Interviewer: The target is an XRE family transcriptional regulator from Empedobacter: MKYEKITNKEEATQAVLQIRQDINNYTNDTELAKDLKMAKLTLYKRLAFSDWKAHEINTLNELLNSFNEKV

The starting nanobody, numbered sequentially, is: QVQLQESGGGLVMTGGSLRLSCAVSGRTSSVNAVAWFRQAPGKEREFVSGMVLEYELTYSADSVKDRFTISRDKTKNTVYLQMNSLKPEDTAVYYCAARVSGILTGLRKPENLDYWGQGTQVTVSS

Designer: All structures and binding effects here are predictions and may be mistaken.

Interviewer: What does Thr105Gly do in the nanobody's CDR3?

Designer: It is predicted to impair binding. Threonine rests against the target's Leu17 and Leu47, which glycine hardly reaches, and nearby hydrogen bonds disappear. The starting sequence remains the working design.

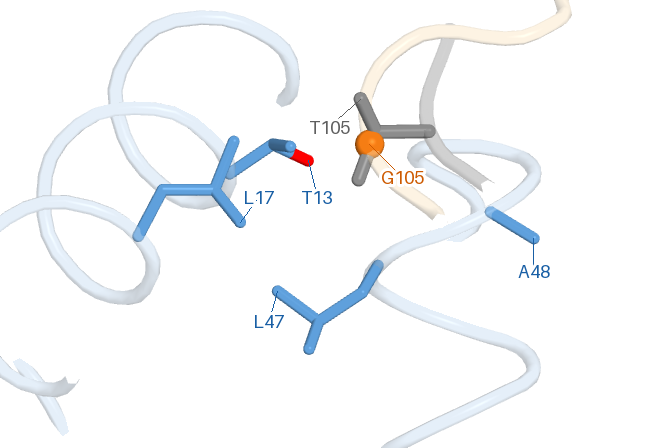
Thr105Gly near Leu17 and Leu47, with old side chains gray, new ones orange and target residues blue. Here and below, any dashes link polar atoms that lie close in one sampled model; the discussion ignores those that don't recur across predictions.

Interviewer: What about Gly50Arg/Val52Leu in CDR2?

Designer: That is predicted to be severely damaging, with no reliable complex. Gly50 grazes the target's Phe49 and Val52 sits against it, so larger side chains may not fit.

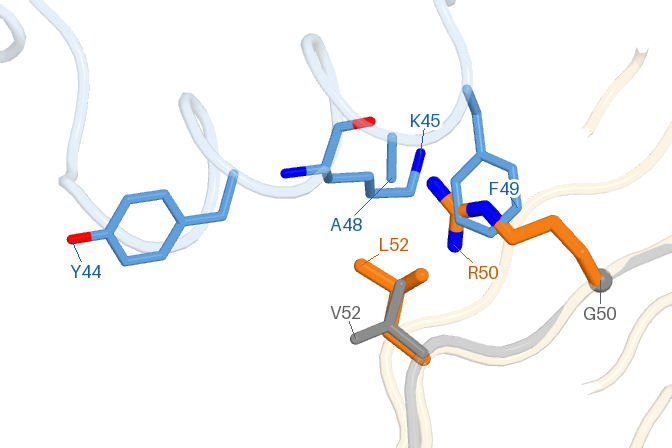
Gly50Arg/Val52Leu superimposed on the earlier pose, near target Phe49.

Interviewer: And Met51Leu/Leu57Pro, also in CDR2?

Designer: It is computed to be highly unfavorable and yields no trustworthy pose. Met51 only brushes the target's Phe49, but Leu57 leans on its Tyr44 and Lys45. Proline may distort that stretch of backbone.

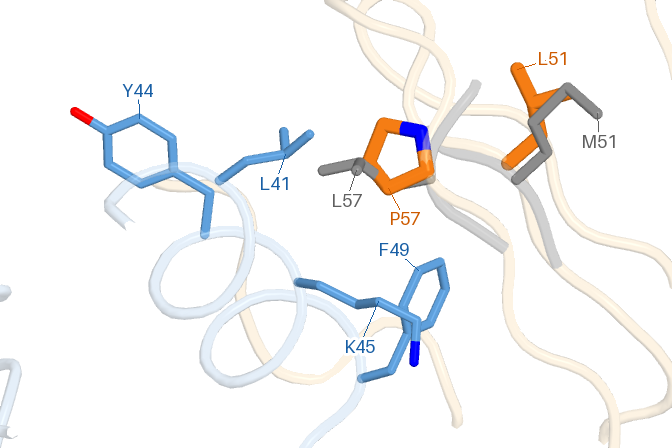
Met51Leu/Leu57Pro with target Tyr44, Lys45 and Phe49.

Interviewer: How does Tyr59Glu/Leu107Gly fare?

Designer: This candidate is predicted to impair binding. Glu59 in CDR2 gains a salt bridge to the target's Lys45 but brings negative charge near its Asp51. In CDR3, Gly107 keeps leucine's backbone hydrogen bond to target Ala48 but loses the packing against Ala48 and Phe49.

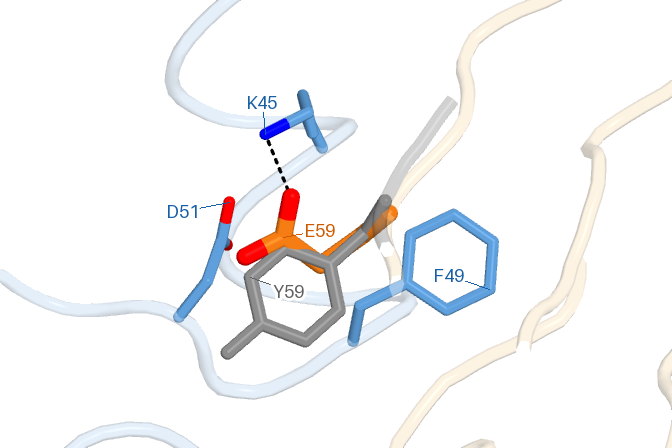
Tyr59Glu with target Lys45, Phe49 and Asp51.

Interviewer: Suppose Thr105Gly is paired with Arg108Lys in CDR3?

Designer: Thr105Gly/Arg108Lys is computed to be unfavorable. Threonine's packing goes again, while lysine holds the target's Phe49 but lacks arginine's salt bridge to Glu10 and hydrogen bond to Ser50. The working design is still unchanged.

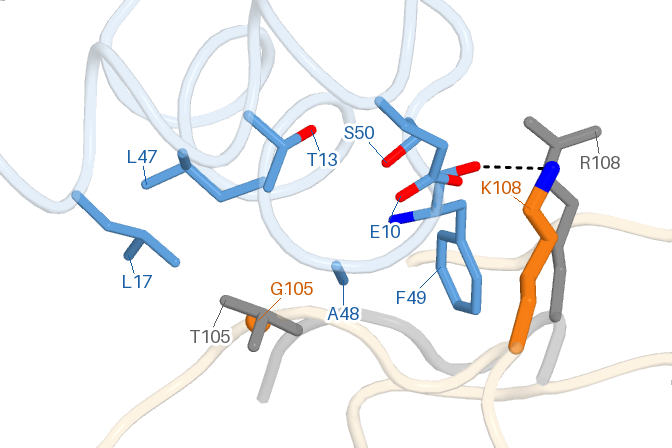
Thr105Gly/Arg108Lys with target Glu10, Leu47, Phe49 and Ser50.

Interviewer: What happens with Tyr59His/Gly106Phe?

Designer: It is predicted to improve binding and becomes the working design. His59 retains tyrosine's contacts with the target's Phe49 and Asp51, adding a hydrogen bond to Asp51. Gly106 offered only a backbone bond to target Ala48; phenylalanine keeps it, bonds likewise to Leu47, and lays its ring against Glu10, Thr13 and Gln14. Either mutation could be responsible.

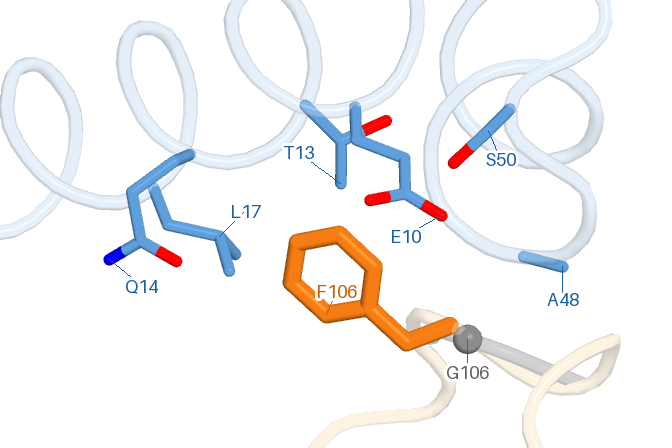
Gly106Phe with target Glu10, Thr13 and Gln14.

Interviewer: And Leu57Gly/Leu104Gly?

Designer: The pair is predicted to be very damaging, with no dependable pose. Leu104 in CDR3 only skims the target's Leu47 and Ala48, so losing Leu57's contact with Tyr44 and Lys45 may matter more. Glycines could also loosen both loops.

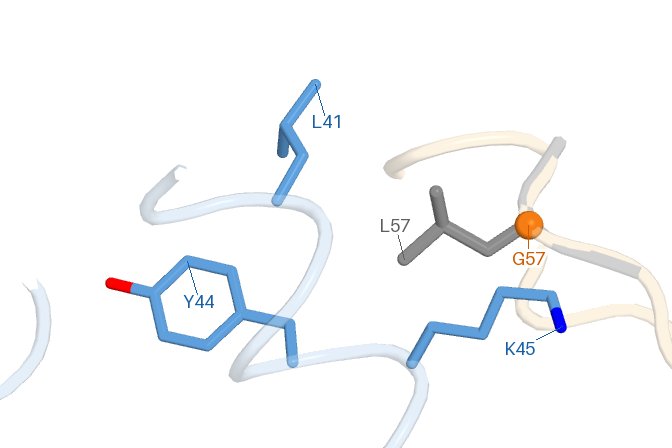
Leu57Gly overlaid on the earlier pose, near target Tyr44 and Lys45.

Interviewer: What of Gly50Tyr/Thr105Leu?

Designer: That is computed to be strongly unfavorable, and no convincing complex forms. Added bulk may crowd the target's Phe49 beside binder position 50, or its Leu17 and Leu47, where Thr105 already fits.

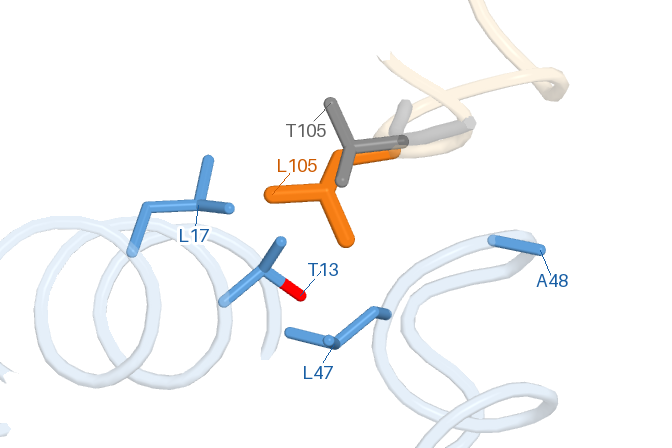
Thr105Leu placed on the earlier pose, near target Leu17 and Leu47.

Interviewer: How about His59Tyr/Lys109Val?

Designer: It is predicted to impair binding greatly, leaving the pose uncertain. The mutations remove histidine's hydrogen bond to the target's Asp51 and the CDR3 lysine's salt bridge to Glu10. Tyr59 suited the starting complex, which casts more suspicion on Val109.

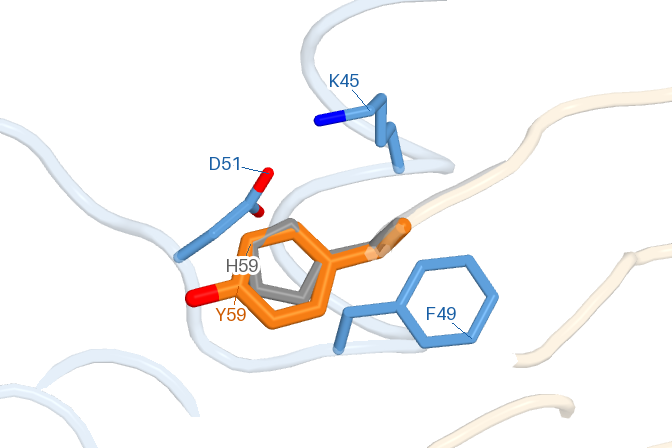
His59Tyr with target Lys45, Phe49 and Asp51.

Interviewer: What does Phe106Asn/Glu111Ser do?

Designer: It is predicted to be damaging. Asparagine touches the target's Ser50 but gives up the ring's contacts with Glu10, Thr13 and Gln14, and the backbone bond to Ala48. CDR3 position 111 makes no lasting contact either way, so position 106 is the likelier cause.

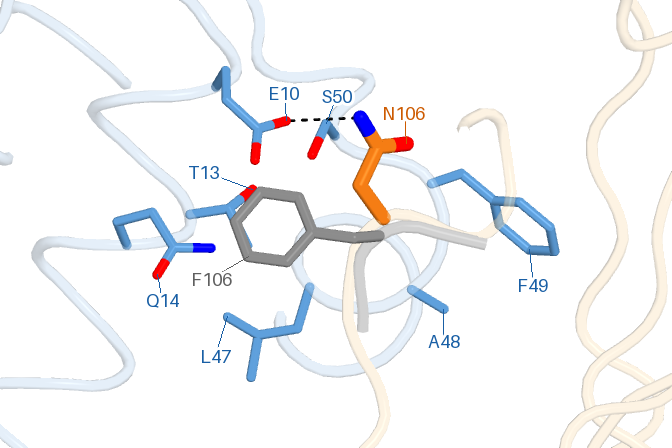
Phe106Asn with target Glu10, Thr13, Gln14 and Ser50.

Interviewer: And Arg108Tyr/Glu111Ser?

Designer: This combination is predicted to be advantageous, so the working design takes both. Arginine lay against the target's Phe49 and bonded to the backbone there and at Ser50. Tyrosine covers Glu10, Phe49 and Ser50, hydrogen bonding to Glu10 and Ser50. That broader fit plausibly helps, though Ser111, still out of contact, may contribute.

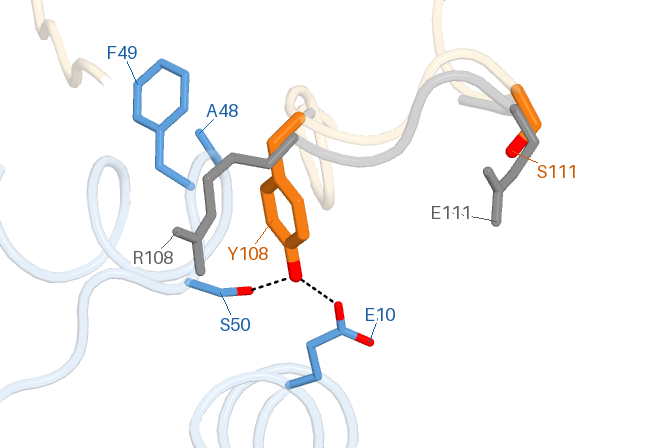
Arg108Tyr/Glu111Ser with target Glu10, Phe49 and Ser50.

Interviewer: What about Leu107Val/Lys109Ser?

Designer: It is computed to be very unfavorable. Valine preserves leucine's contacts with the target's Ala48 and Phe49, whereas serine abandons the salt bridge to Glu10. The missing charge is the clearer suspect, but the mutations aren't separated.

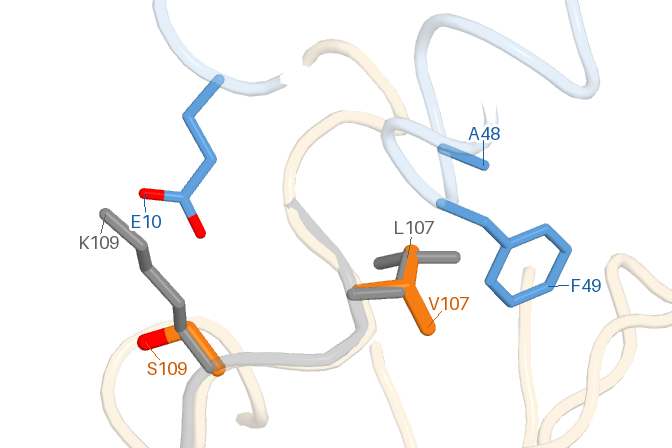
Leu107Val/Lys109Ser with target Glu10, Ala48 and Phe49.

Interviewer: How does Gly102Lys in CDR3 fare?

Designer: It is predicted to improve binding and joins the working design. The contacts don't explain why: neither residue steadily touches the target, and the binder's Leu104 even loses a backbone bond to target Ala48.

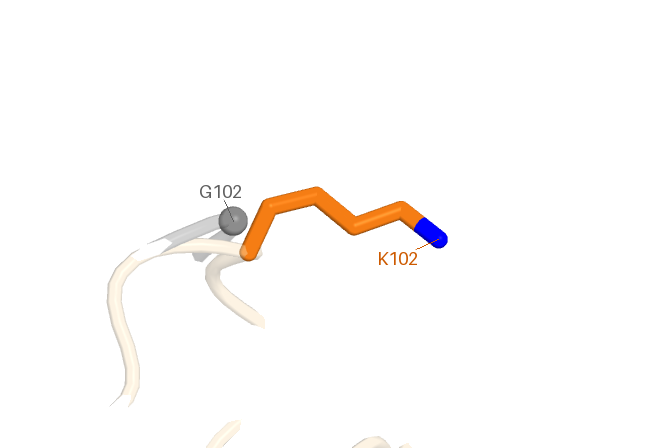
Gly102Lys, with no target residue close enough to draw.

Interviewer: And Leu104Arg/Phe106Lys?

Designer: That is predicted to be severely damaging, with no credible pose. Leu104 is peripheral, but Phe106 now spans the target's Glu10, Thr13, Gln14 and Leu17. A flexible, charged side chain probably replaces that ring poorly.

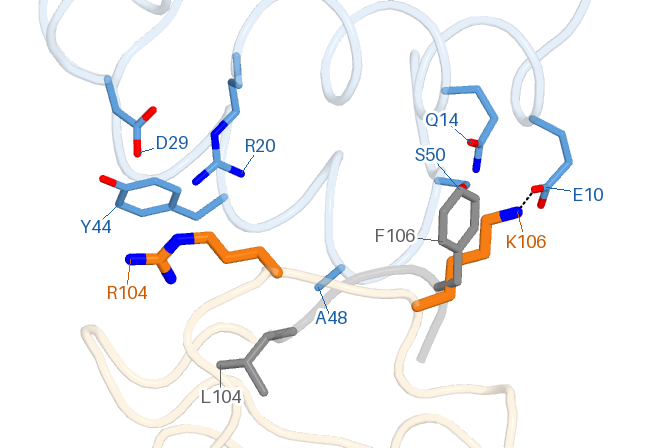
Leu104Arg/Phe106Lys with target Glu10, Gln14, Arg20 and Asp29.

Interviewer: What happens with Tyr108Lys/Lys109Ser?

Designer: The candidate is computed to be unfavorable. Lys108 stays against the target's Phe49, bonding to its backbone, but loses tyrosine's hold on Ser50. Nor does it take over the Glu10 salt bridge that Ser109 gives up.

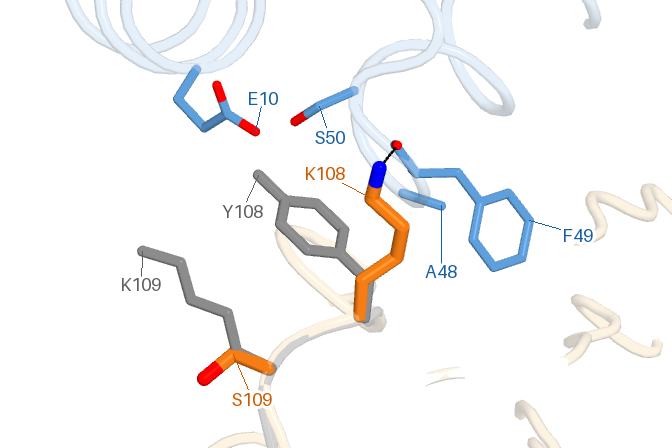
Tyr108Lys/Lys109Ser with target Glu10, Phe49 and Ser50.

Interviewer: What of Met51Val/Val52Tyr?

Designer: It is predicted to impair binding sharply. Position 51 stays marginal, while Tyr52 trades valine's close contact with the target's Phe49 for glancing ones with Tyr44, Ala48 and Phe49. His59 also loses its bond to target Asp51. The ring may be too large here.

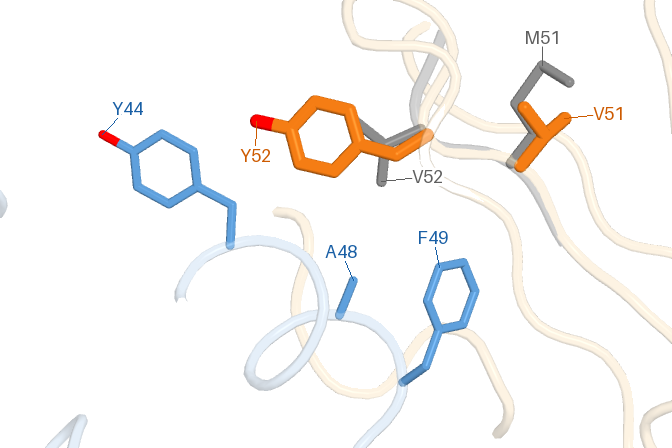
Met51Val/Val52Tyr with target Tyr44, Ala48 and Phe49.

Interviewer: And Leu57Met/Leu104Ile?

Designer: These are predicted to be damaging. Methionine adds the target's Leu41 to leucine's Tyr44 and Lys45 contacts, and position 104 remains peripheral. However, the binder's Thr58 and His59 lose hydrogen bonds to Lys45 and Asp51, suggesting that CDR2 shifts.

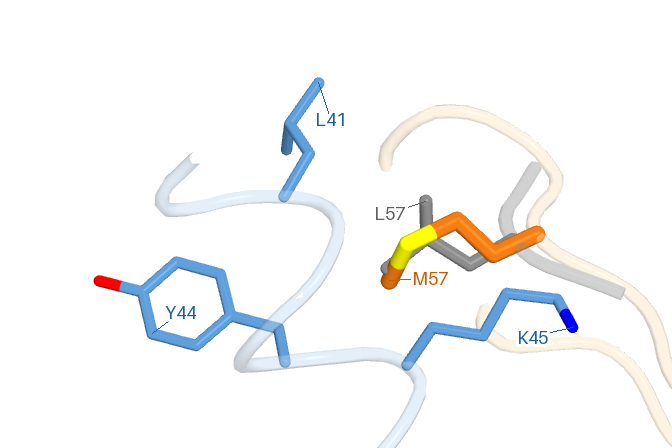
Leu57Met with target Leu41, Tyr44 and Lys45.

Interviewer: What does Tyr108Leu do?

Designer: It is computed to be highly unfavorable. Leucine still meets the target's Phe49 but loses Ser50, and the binder's Thr105 packing and His59 hydrogen bond go too. Hydrophobicity alone seems insufficient here.

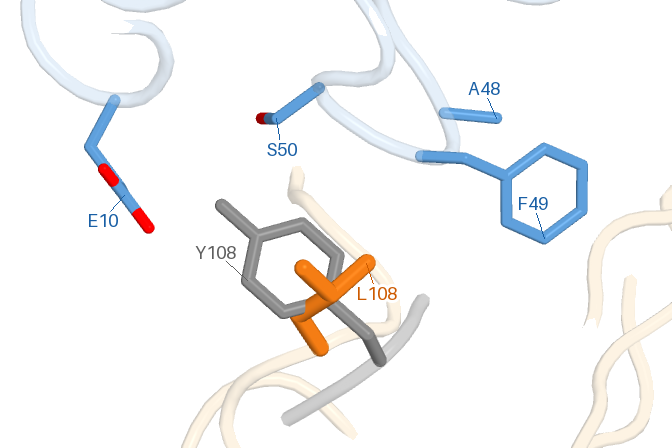
Tyr108Leu with target Phe49 and Ser50.

Interviewer: Which design comes out best?

Designer: The one carrying Tyr59His/Gly102Lys/Gly106Phe/Arg108Tyr/Glu111Ser, which has a confident modelled interface and is predicted to bind far better than the start: QVQLQESGGGLVMTGGSLRLSCAVSGRTSSVNAVAWFRQAPGKEREFVSGMVLEYELTHSADSVKDRFTISRDKTKNTVYLQMNSLKPEDTAVYYCAARVSKILTFLYKPSNLDYWGQGTQVTVSS

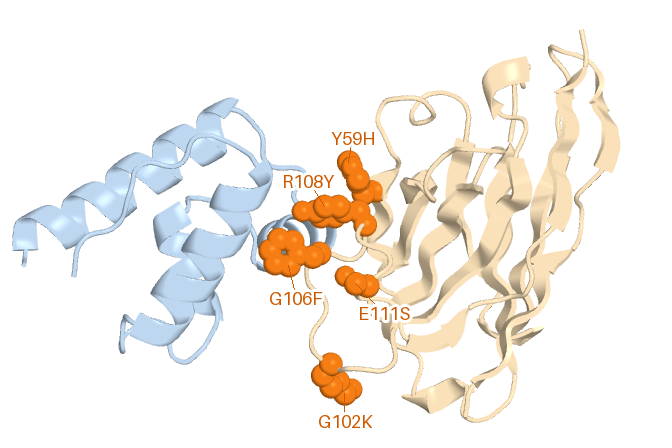
The final complex, with the target pale blue, the binder pale orange and changed side chains as orange spheres.

Interviewer: So what does this target want from a binder?

Designer: The predictions favor enclosing the target's Phe49 with the binder's framework Phe47, Val52, His59, Leu107 and Tyr108, while the CDR3 backbone pairs with target Leu47 and Ala48.

In CDR3, they favor a compact threonine at 105 against target Leu17 and Leu47, an aromatic ring at 106 along the helix from Glu10 to Leu17, a ring that can hydrogen bond to Ser50 at 108, and a positive charge at 109 for Glu10. Lys102 is favored for unclear reasons. In CDR2, they favor leucine at 57 against target Tyr44 and Lys45, and histidine at 59 bonding to Asp51.

They disfavor glycine at 105 and leucine at 108. Less certainly, since these mutations come in pairs, they argue against bulk at 50 or 52, negative charge at 59, glycine or proline at 57, and losing the ring at 106 or the charge at 109.